# Reading the interface between a minibinder and ribosomal protein uL6

The target is bacterial uL6, a protein of the large ribosomal subunit: MSRVGKQQIMIPAGVVAEVQPGLVKIKGPKGELQRIIDKRVTVNLTDGVLTCDVKNKENKTERALWGTFASHLKNMVIGVTQGFKKQLEINGVGYKVAMQGTDLKLEVGFSHSVIFKIPTGIKATVEKNQIALEGIDKELLGKTAAELRAVKKPEPYKGKGIKYLDEVVRRKAGKAVKGGS

The starting binder is a 72-residue helical miniprotein: DEEPTAEQRREMGRELREALRLYTELFGEEEGKERYYAVAIEVMFMKSPEAQLRRLRAIRRELERELREARQ

Here is the predicted structure of the unmutated complex.
Amino acid sequence: MSRVGKQQIMIPAGVVAEVQPGLVKIKGPKGELQRIIDKRVTVNLTDGVLTCDVKNKENKTERALWGTFASHLKNMVIGVTQGFKKQLEINGVGYKVAMQGTDLKLEVGFSHSVIFKIPTGIKATVEKNQIALEGIDKELLGKTAAELRAVKKPEPYKGKGIKYLDEVVRRKAGKAVKGGS
Amino acid sequence: DEEPTAEQRREMGRELREALRLYTELFGEEEGKERYYAVAIEVMFMKSPEAQLRRLRAIRRELERELREARQ
């Protein structure tokens, strides 16, 4: 039997979901998130279960939107209950990172320090050369992490810069390669 | 993904509230809630209402046993 199913999200006790015209709100112990509902997506809440659907699941664009929006709803539940964390590291001789208030002060080879502003809703912490970002909004966290990395992207020759902790930086060969045979 | 019946939705709600109560009683408000939400998220990702309910019932029985032992 072909399953033309709804994406279904069981709402944990202690989490409150509210569906309004064009808007869904999800509140939990770590805070509250809201999201505008795309006109092509139908969201319903019945007896503690959120469902999300689209009119034409055979349309590739609508099918993608269906999966994406369901994933956003699940991430909102996870965010307001557990939160999200992203780790980065700074590599390079003379490169440093330190907290400056709630923001980051970066020394990454420019003629001046860079103060990277941490947006409301994200908490940054530093240990040695590692930077941890935490927040309930997965998208804001991802954007903040990407912007932090973009301050000094890893360079391909020596791998200097700011990278995600689990990122593998593709390296090019150095200058004056000497072959032996 | 199967859609849960009205009865299954009500039972899920009861089991979730009971799990939250038992976790907080056993481990305190902060740690109990952390443990509860980790389990609730695990169950949220399960594919069928029957699998979800079976898991929740098993969790409740385990917690009730732990609480009984802790009171002795």
């Amino acid at each position: 039997m072909s399953r033309v199913g709804k994406q279904q999200i069981m709402i944990p006790a202690g989490v409150v979901a509210e569906v309004q015209p064009g808007l869904v709100k999800i509140k939990g112990p770590k805070g509250e998130l809201q999201r505008i509902i795309d006109k092509r997506v139908t969201v319903n809440l019945t007896d503690g279960v959120l469902t999300c659907d689209v009119k034409n699941k055979e349309n590739k664009t609508e099918r993608a939107l269906w999966g994406t929006f369901a994933s956003h709803l699940k991430n909102m539940v996870i965010g307001v209950t557990q939160g999200f964390k992203k780790q980065l590291e700074i590599n390079g001789v003379g490169y440093k990172v330190a907290m400056q208030g709630t923001d980051l002060k970066l020394e990454v080879g420019f003629s001046h320090s860079v103060i990277f502003k941490i947006p409301t809703g994200i908490k940054a912490t530093v240990e040695k050369n590692q930077i941890a970002l935490e927040g309930i909004d997965k998208e804001l966290l991802g954007k903040t992490a990407a912007e932090l990395r973009a301050v000094k992207k890893p360079e391909p020759y020596k791998g200097k810069g700011i990278k995600y902790l689990d990122e593998v930086v593709r390296r090019k060969a150095g200058k004056a390669v000497k072959g032996g045979s | 993904d199967e859609e849960p019946t009205a009865e299954q939705r009500r039972e899920m709600g009861r089991e979730l509230r009971e799990a939250l109560r038992l976790y907080t009683e056993l481990f305190g408000e902060e740690e109990g809630k952390e443990r509860y939400y980790a389990v609730a998220i695990e169950v949220m990702f399960m594919k069928s209402p029957e699998a979800q309910l079976r898991r929740l019932r098993a969790i409740r029985r385990e917690l009730e046993r732990e609480l009984r032992e802790a009171r002795q």

Every structure and every binding outcome here is computed, and none is measured.

The site on the target includes a strand (Q8, I9, M10), the loop after it (P12, A13) and a helix (K74, V77, I78, T81, Q82). Target T46, D47 and V49 form a further patch, in which D47 carries a negative charge.

The binder's N-terminal loop lies against target Q8. Its helix 1 runs from the D47 patch past target M10 to A13, and its helix 2 covers the P12 loop and the target helix. Each mutant is compared with the parent, meaning the best design so far. Changes always refer to binder residues.

## 1. P4A

The P4A mutant's affinity is estimated to be higher than the parent's. In the binder's N-terminal loop, P4 only grazes target Q8 and V49, whereas A4 makes a backbone hydrogen bond to Q8. Proline has no amide hydrogen and restricts the backbone, so alanine plausibly lets the loop pair better with the target strand. P4A is carried forward.

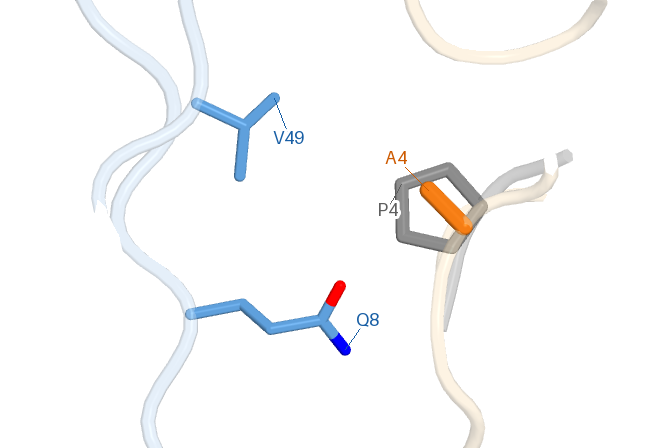
P4A beside target Q8 and V49, with the old side chain gray, the new one orange and target residues blue. The close-ups each come from a single predicted structure, whose polar contacts are dashed; the text goes by what most predictions agree on, which may be fewer bonds.

## 2. M12Q

In silico, the affinity of M12Q is on par with the parent's. Methionine and glutamine both rest against target M10 from helix 1, and binder L16 picks up a contact with target P12. Glutamine is similar in length to methionine, and its methylene groups may supply enough of the same surface. The parent keeps M12.

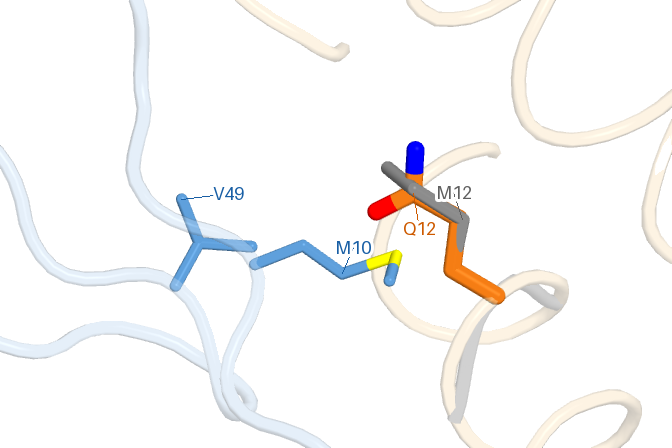
M12Q with target M10 and V49.

## 3. L16S

With L16S present, the binder's hold on the target is predicted to tighten. L16, in helix 1, packs against target M10, while the smaller serine only brushes M10 and A13. Meanwhile, binder M44 trades its contact with target M10 for one with I78.

Removing a hydrophobic contact usually costs something. Here, less bulk may let helix 2 settle differently against the target, although the contacts do not establish this. L16S joins the parent.

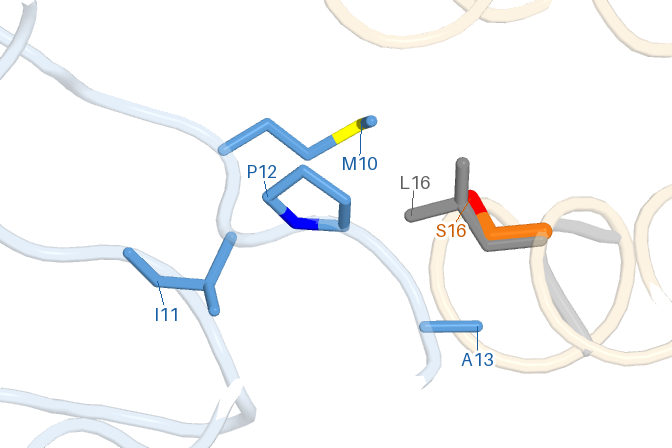
L16S with target M10, I11, P12 and A13.

## 4. G13R

Computed affinity after G13R stands about level with the parent's. G13 in helix 1 has no lasting contact with the target. Arginine reaches target D47 and lies against it, but forms no salt bridge. Bringing opposite charges together does not guarantee a benefit, and the change is set aside.

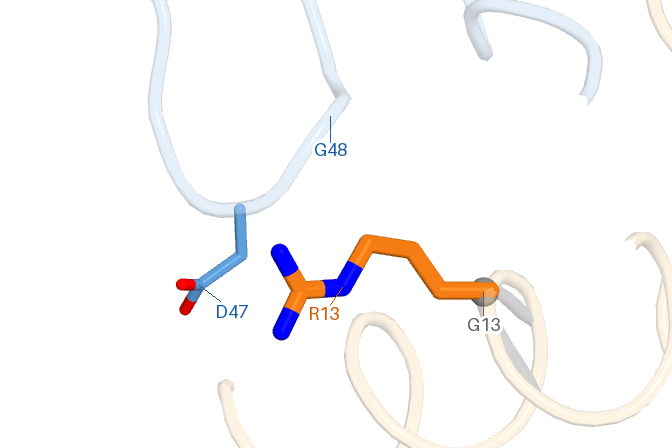
G13R with target D47 and G48.

## 5. E69R

When E69R is introduced, modelled binding is essentially unchanged. Position 69 lies in helix 3, and neither side chain engages the target, which probably explains why even a charge reversal goes unnoticed. The parent keeps E69.

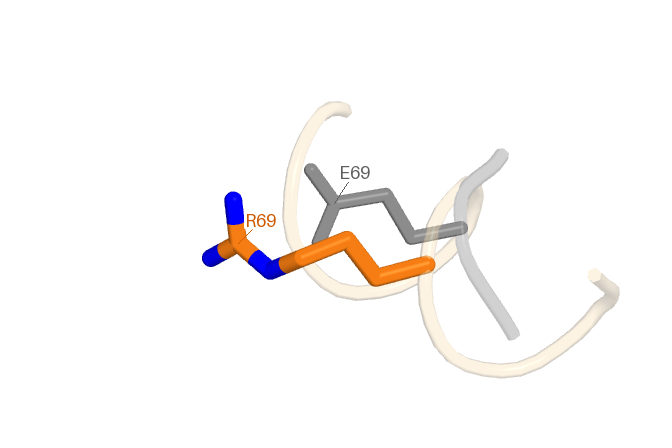
E69R, with no target residue near enough to draw.

## 6. Y37I

The next change is Y37I, and the predicted outcome is a large decline in binding. From helix 2, Y37 contacts target P12, P29 and T81 and hydrogen-bonds to the backbone of A13. Isoleucine reaches only target T81 and Q82.

Aromatic rings stack well against prolines, and tyrosine adds a hydroxyl for hydrogen bonding. A short, branched side chain offers neither, so hydrophobicity alone seems insufficient here. Y37 stays.

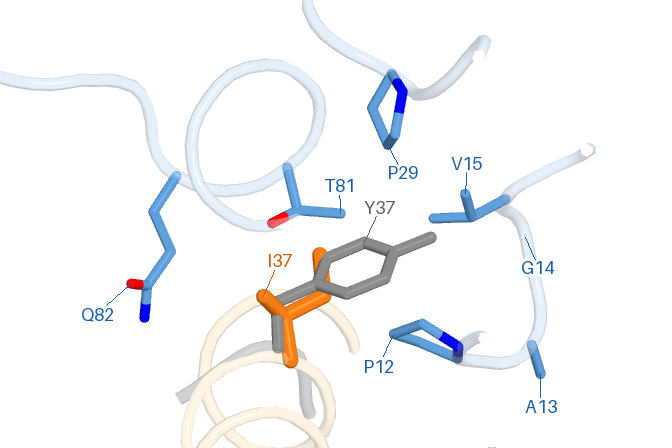
Y37I among target residues including P12, A13, P29, T81 and Q82.

## 7. R9Y

The R9Y mutant's affinity is estimated to be close to the parent's. R9, in helix 1, lies across target T46, D47 and V49 and forms a salt bridge with D47. Tyrosine keeps the T46 and V49 contacts and hydrogen-bonds to target Q8.

Binder R10 takes over the salt bridge, while binder E2 and A4 lose their backbone hydrogen bonds to Q8. The gains and losses appear to cancel, and the parent retains R9.

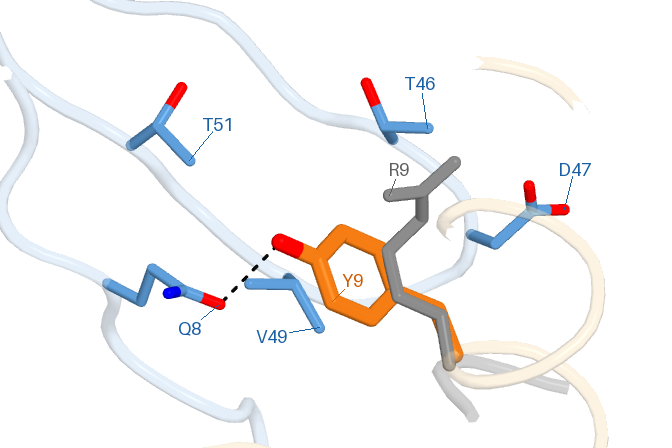
R9Y with target Q8, T46, D47 and V49.

## 8. E3L, G13R, E15L and S16N

In silico, affinity improves over the parent when E3L, G13R, E15L and S16N are combined. In the loop, L3 gives up the glutamate's salt bridge to target K6, stays against Q8 and gains a nonpolar contact with V4. In helix 1, R13 now forms a salt bridge with target D47, and N16 packs against target M10, which serine scarcely reaches. Position 15 makes no steady contact before or after.

Better packing and charge pairing could both contribute, but no single change can take the credit. Recall that G13R alone makes little predicted difference. All four changes are carried forward.

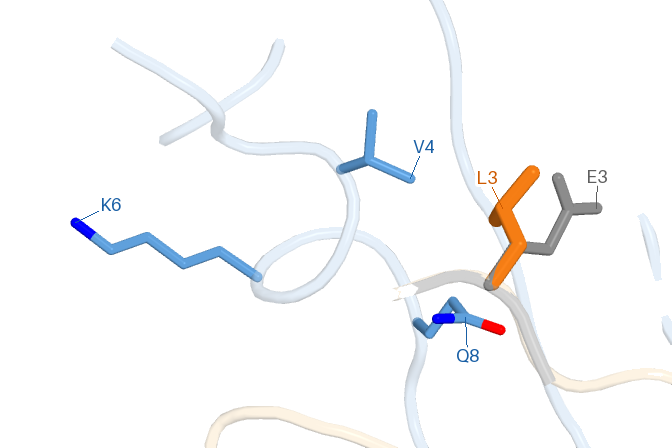
E3L with target V4, K6 and Q8.

## 9. E2D, A4L, R10Y and L20P

With E2D, A4L, R10Y and L20P present, the binder's hold is expected to loosen greatly. Loop positions 2 and 4 lose their backbone hydrogen bonds to target Q8, and binder L3 leaves Q8 too. In helix 1, Y10 lacks the arginine's slight contact with target D47, and R9 no longer packs against T46 or D47. Binder P20 still touches target A13.

New contacts suggest a shifted pose: binder N16 bonds to the backbone of target I11, and binder P49 and Q52 meet target Q8. Proline may distort helix 1, but its effect cannot be separated from the others. The parent is retained.

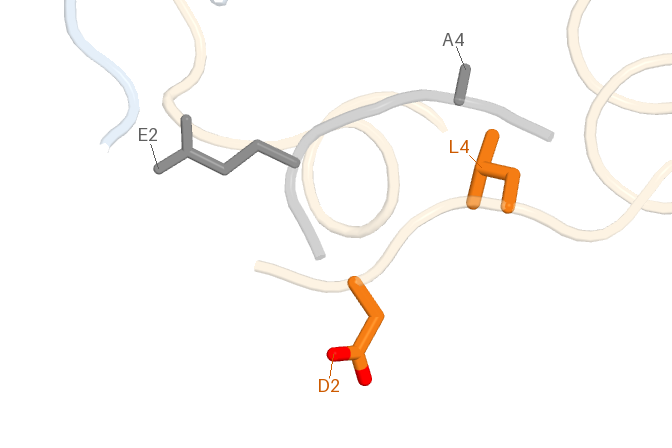
E2D and A4L, with the old binder laid onto the new pose and no target residue near enough to draw.

## 10. L3T, R17S, L20V and Y36V

Predicted affinity after L3T, R17S, L20V and Y36V stands far below the parent's. In the parent, L3 contacts target V4 and Q8, R17 skims target A13, and L20 rests on it. Y36, in helix 2, covers target P12 and A13 and hydrogen-bonds to the A13 backbone.

The mutant cannot be placed reliably on the target, so there are no new contacts to interpret. Every change shortens a side chain at or near the interface, and this mutant cannot tell us which matters most. None is kept.

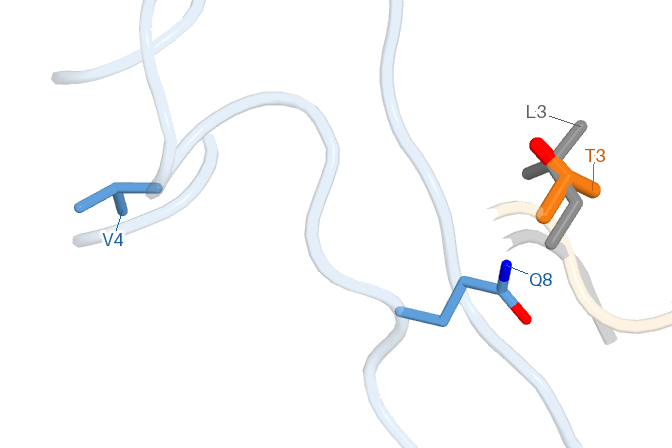
L3T with target V4 and Q8.

## 11. Q52N

When Q52N is introduced, modelled binding is weakened. Either amide at this helix 3 position makes only glancing contact with target M10, so the local contacts do not explain the result.

Elsewhere, binder V43 loses target M10, and binder F45 moves from target I78 to I9. Binder M44 gains a backbone hydrogen bond with M10, and binder L56 also meets that residue. This rearrangement may be less favorable overall. Q52 stays.

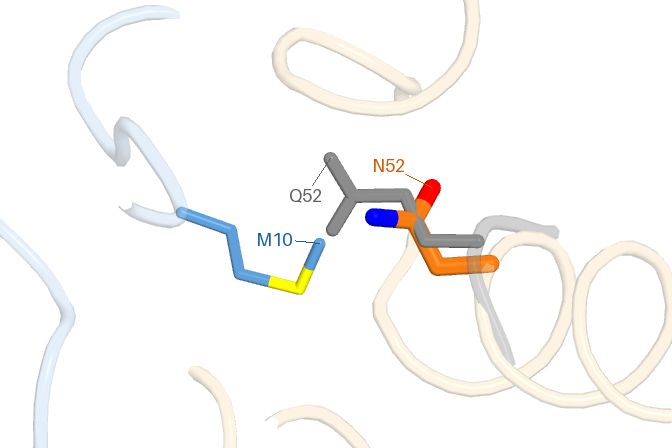
Q52N with target M10.

## 12. A6I, R9E, I41Y and M44A

The binder receives A6I, R9E, I41Y and M44A, and the computed outcome is a steep decline in binding. In helix 1, position 6 remains off the target, while E9 hydrogen-bonds to target T46 but puts a negative charge beside D47, where there was a salt bridge.

In helix 2, Y41 keeps target I78 but loses Q82. M44 spans target I9, K74, V77 and I78, whereas A44 engages only M10, through packing and a backbone hydrogen bond. Binder L3 and A4 also lose their contacts with target Q8. Charge repulsion and lost packing are both plausible causes, though neither is isolated. The parent is unchanged.

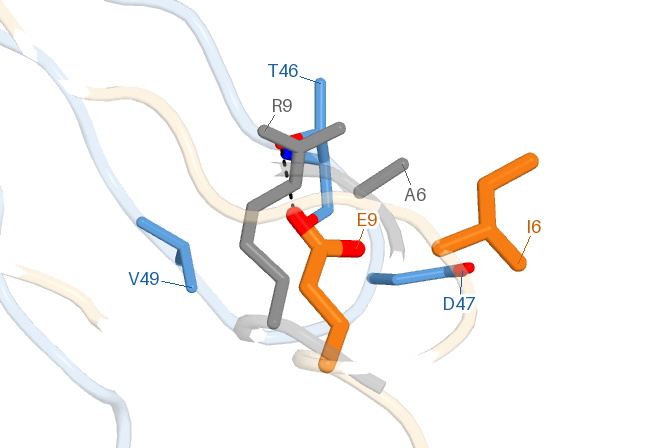
R9E and A6I with target T46, D47 and V49.

## 13. L3P

The L3P mutant's affinity is estimated to be near the parent's. Leucine's packing against target V4 and Q8 gives way to a faint contact with Q8, and binder E2 loses its backbone hydrogen bond there. These contacts therefore seem dispensable, which cautions against crediting L3 for the result of mutant 8. The parent keeps L3.

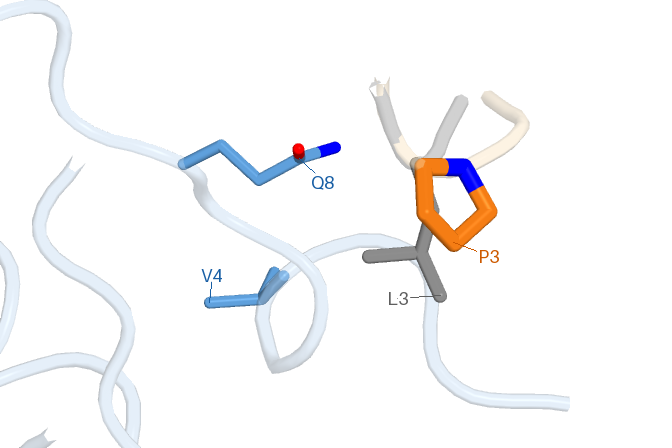
L3P with target V4 and Q8.

## 14. Y36V

In silico, the affinity of Y36V declines sharply relative to the parent's. Tyrosine covers target P12 and A13 and bonds to the A13 backbone, while valine makes no lasting contact. Binder Y37 also loses its hydrogen bond to A13, binder E2 its bond to target Q8, and binder V43 its contact with target M10.

Y36 thus appears to position its neighbors as well as grip the loop. This change alone could account for the predicted loss in mutant 10, though the other changes there need not be harmless. Y36 stays.

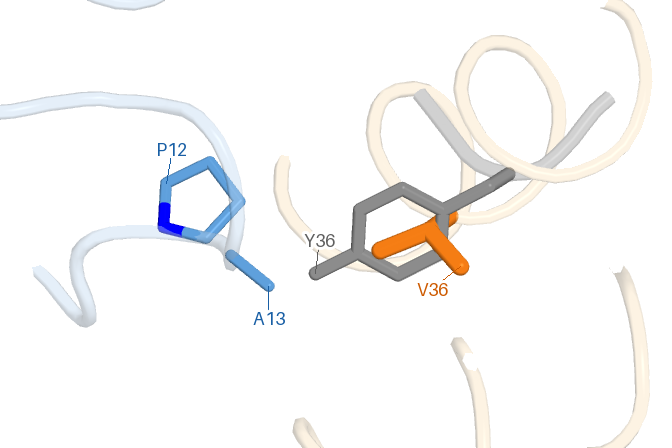
Y36V with target P12 and A13.

## 15. L3E, M12L, R13A and N16F

With L3E, M12L, R13A and N16F present, the binder's hold is predicted to loosen. E3 keeps target Q8 but not V4, L12 still meets target M10, and alanine at 13 gives up the salt bridge to target D47.

F16 lies against target P12 instead of M10, while binder Y36 loses P12, L20 loses target A13, and R9 loses target T46. The bulky ring may crowd Y36, but the missing salt bridge could matter too. These changes are not kept.

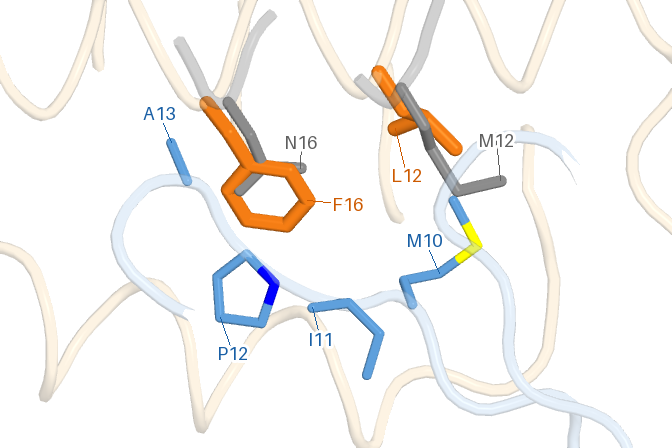
N16F and M12L with target M10, I11, P12 and A13.

## The resulting design

The best design is mutant 8, which carries E3L, P4A, G13R, E15L and L16N relative to the start. It is predicted to bind far better than the starting binder, and its interface is modelled with confidence.

Its sequence is: DELATAEQRREMRRLNREALRLYTELFGEEEGKERYYAVAIEVMFMKSPEAQLRRLRAIRRELERELREARQ

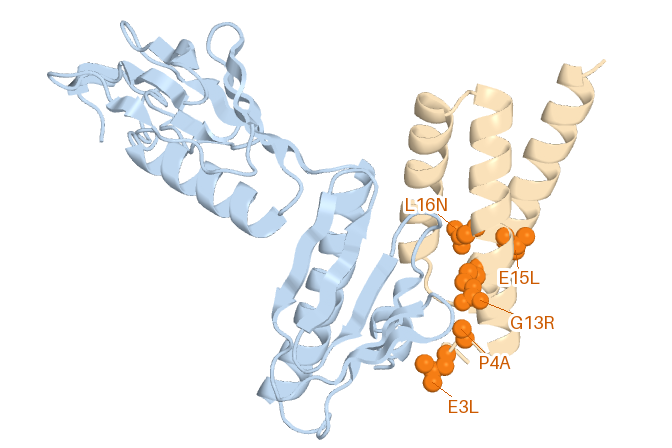
The final complex, with the target pale blue, the binder pale orange and side chains that differ from the start as orange spheres.

## What this target wants from a binder

The predictions most clearly favor tyrosines at binder positions 36 and 37, with rings against target P12 and hydrogen bonds to the A13 backbone. Further along helix 2, nonpolar A40, I41, V43, M44 and F45 cover the target's loop, strand and helix, although none is tested alone.

On helix 1, the favored design pairs R9 and R13 with target D47, and tyrosine is tolerated at 9. Beside target M10, position 12 accepts methionine or glutamine, and position 16 seems to prefer a small polar side chain. In the N-terminal loop, alanine is favored over proline at 4, where the backbone bonds to target Q8. Position 3 is more permissive.

The predictions argue against short, branched replacements for either tyrosine and against shortening Q52 to asparagine. With less certainty, because these changes come in groups, they also disfavor a negative charge at 9, a bulky ring at 16, proline at 20 and alanine at 44.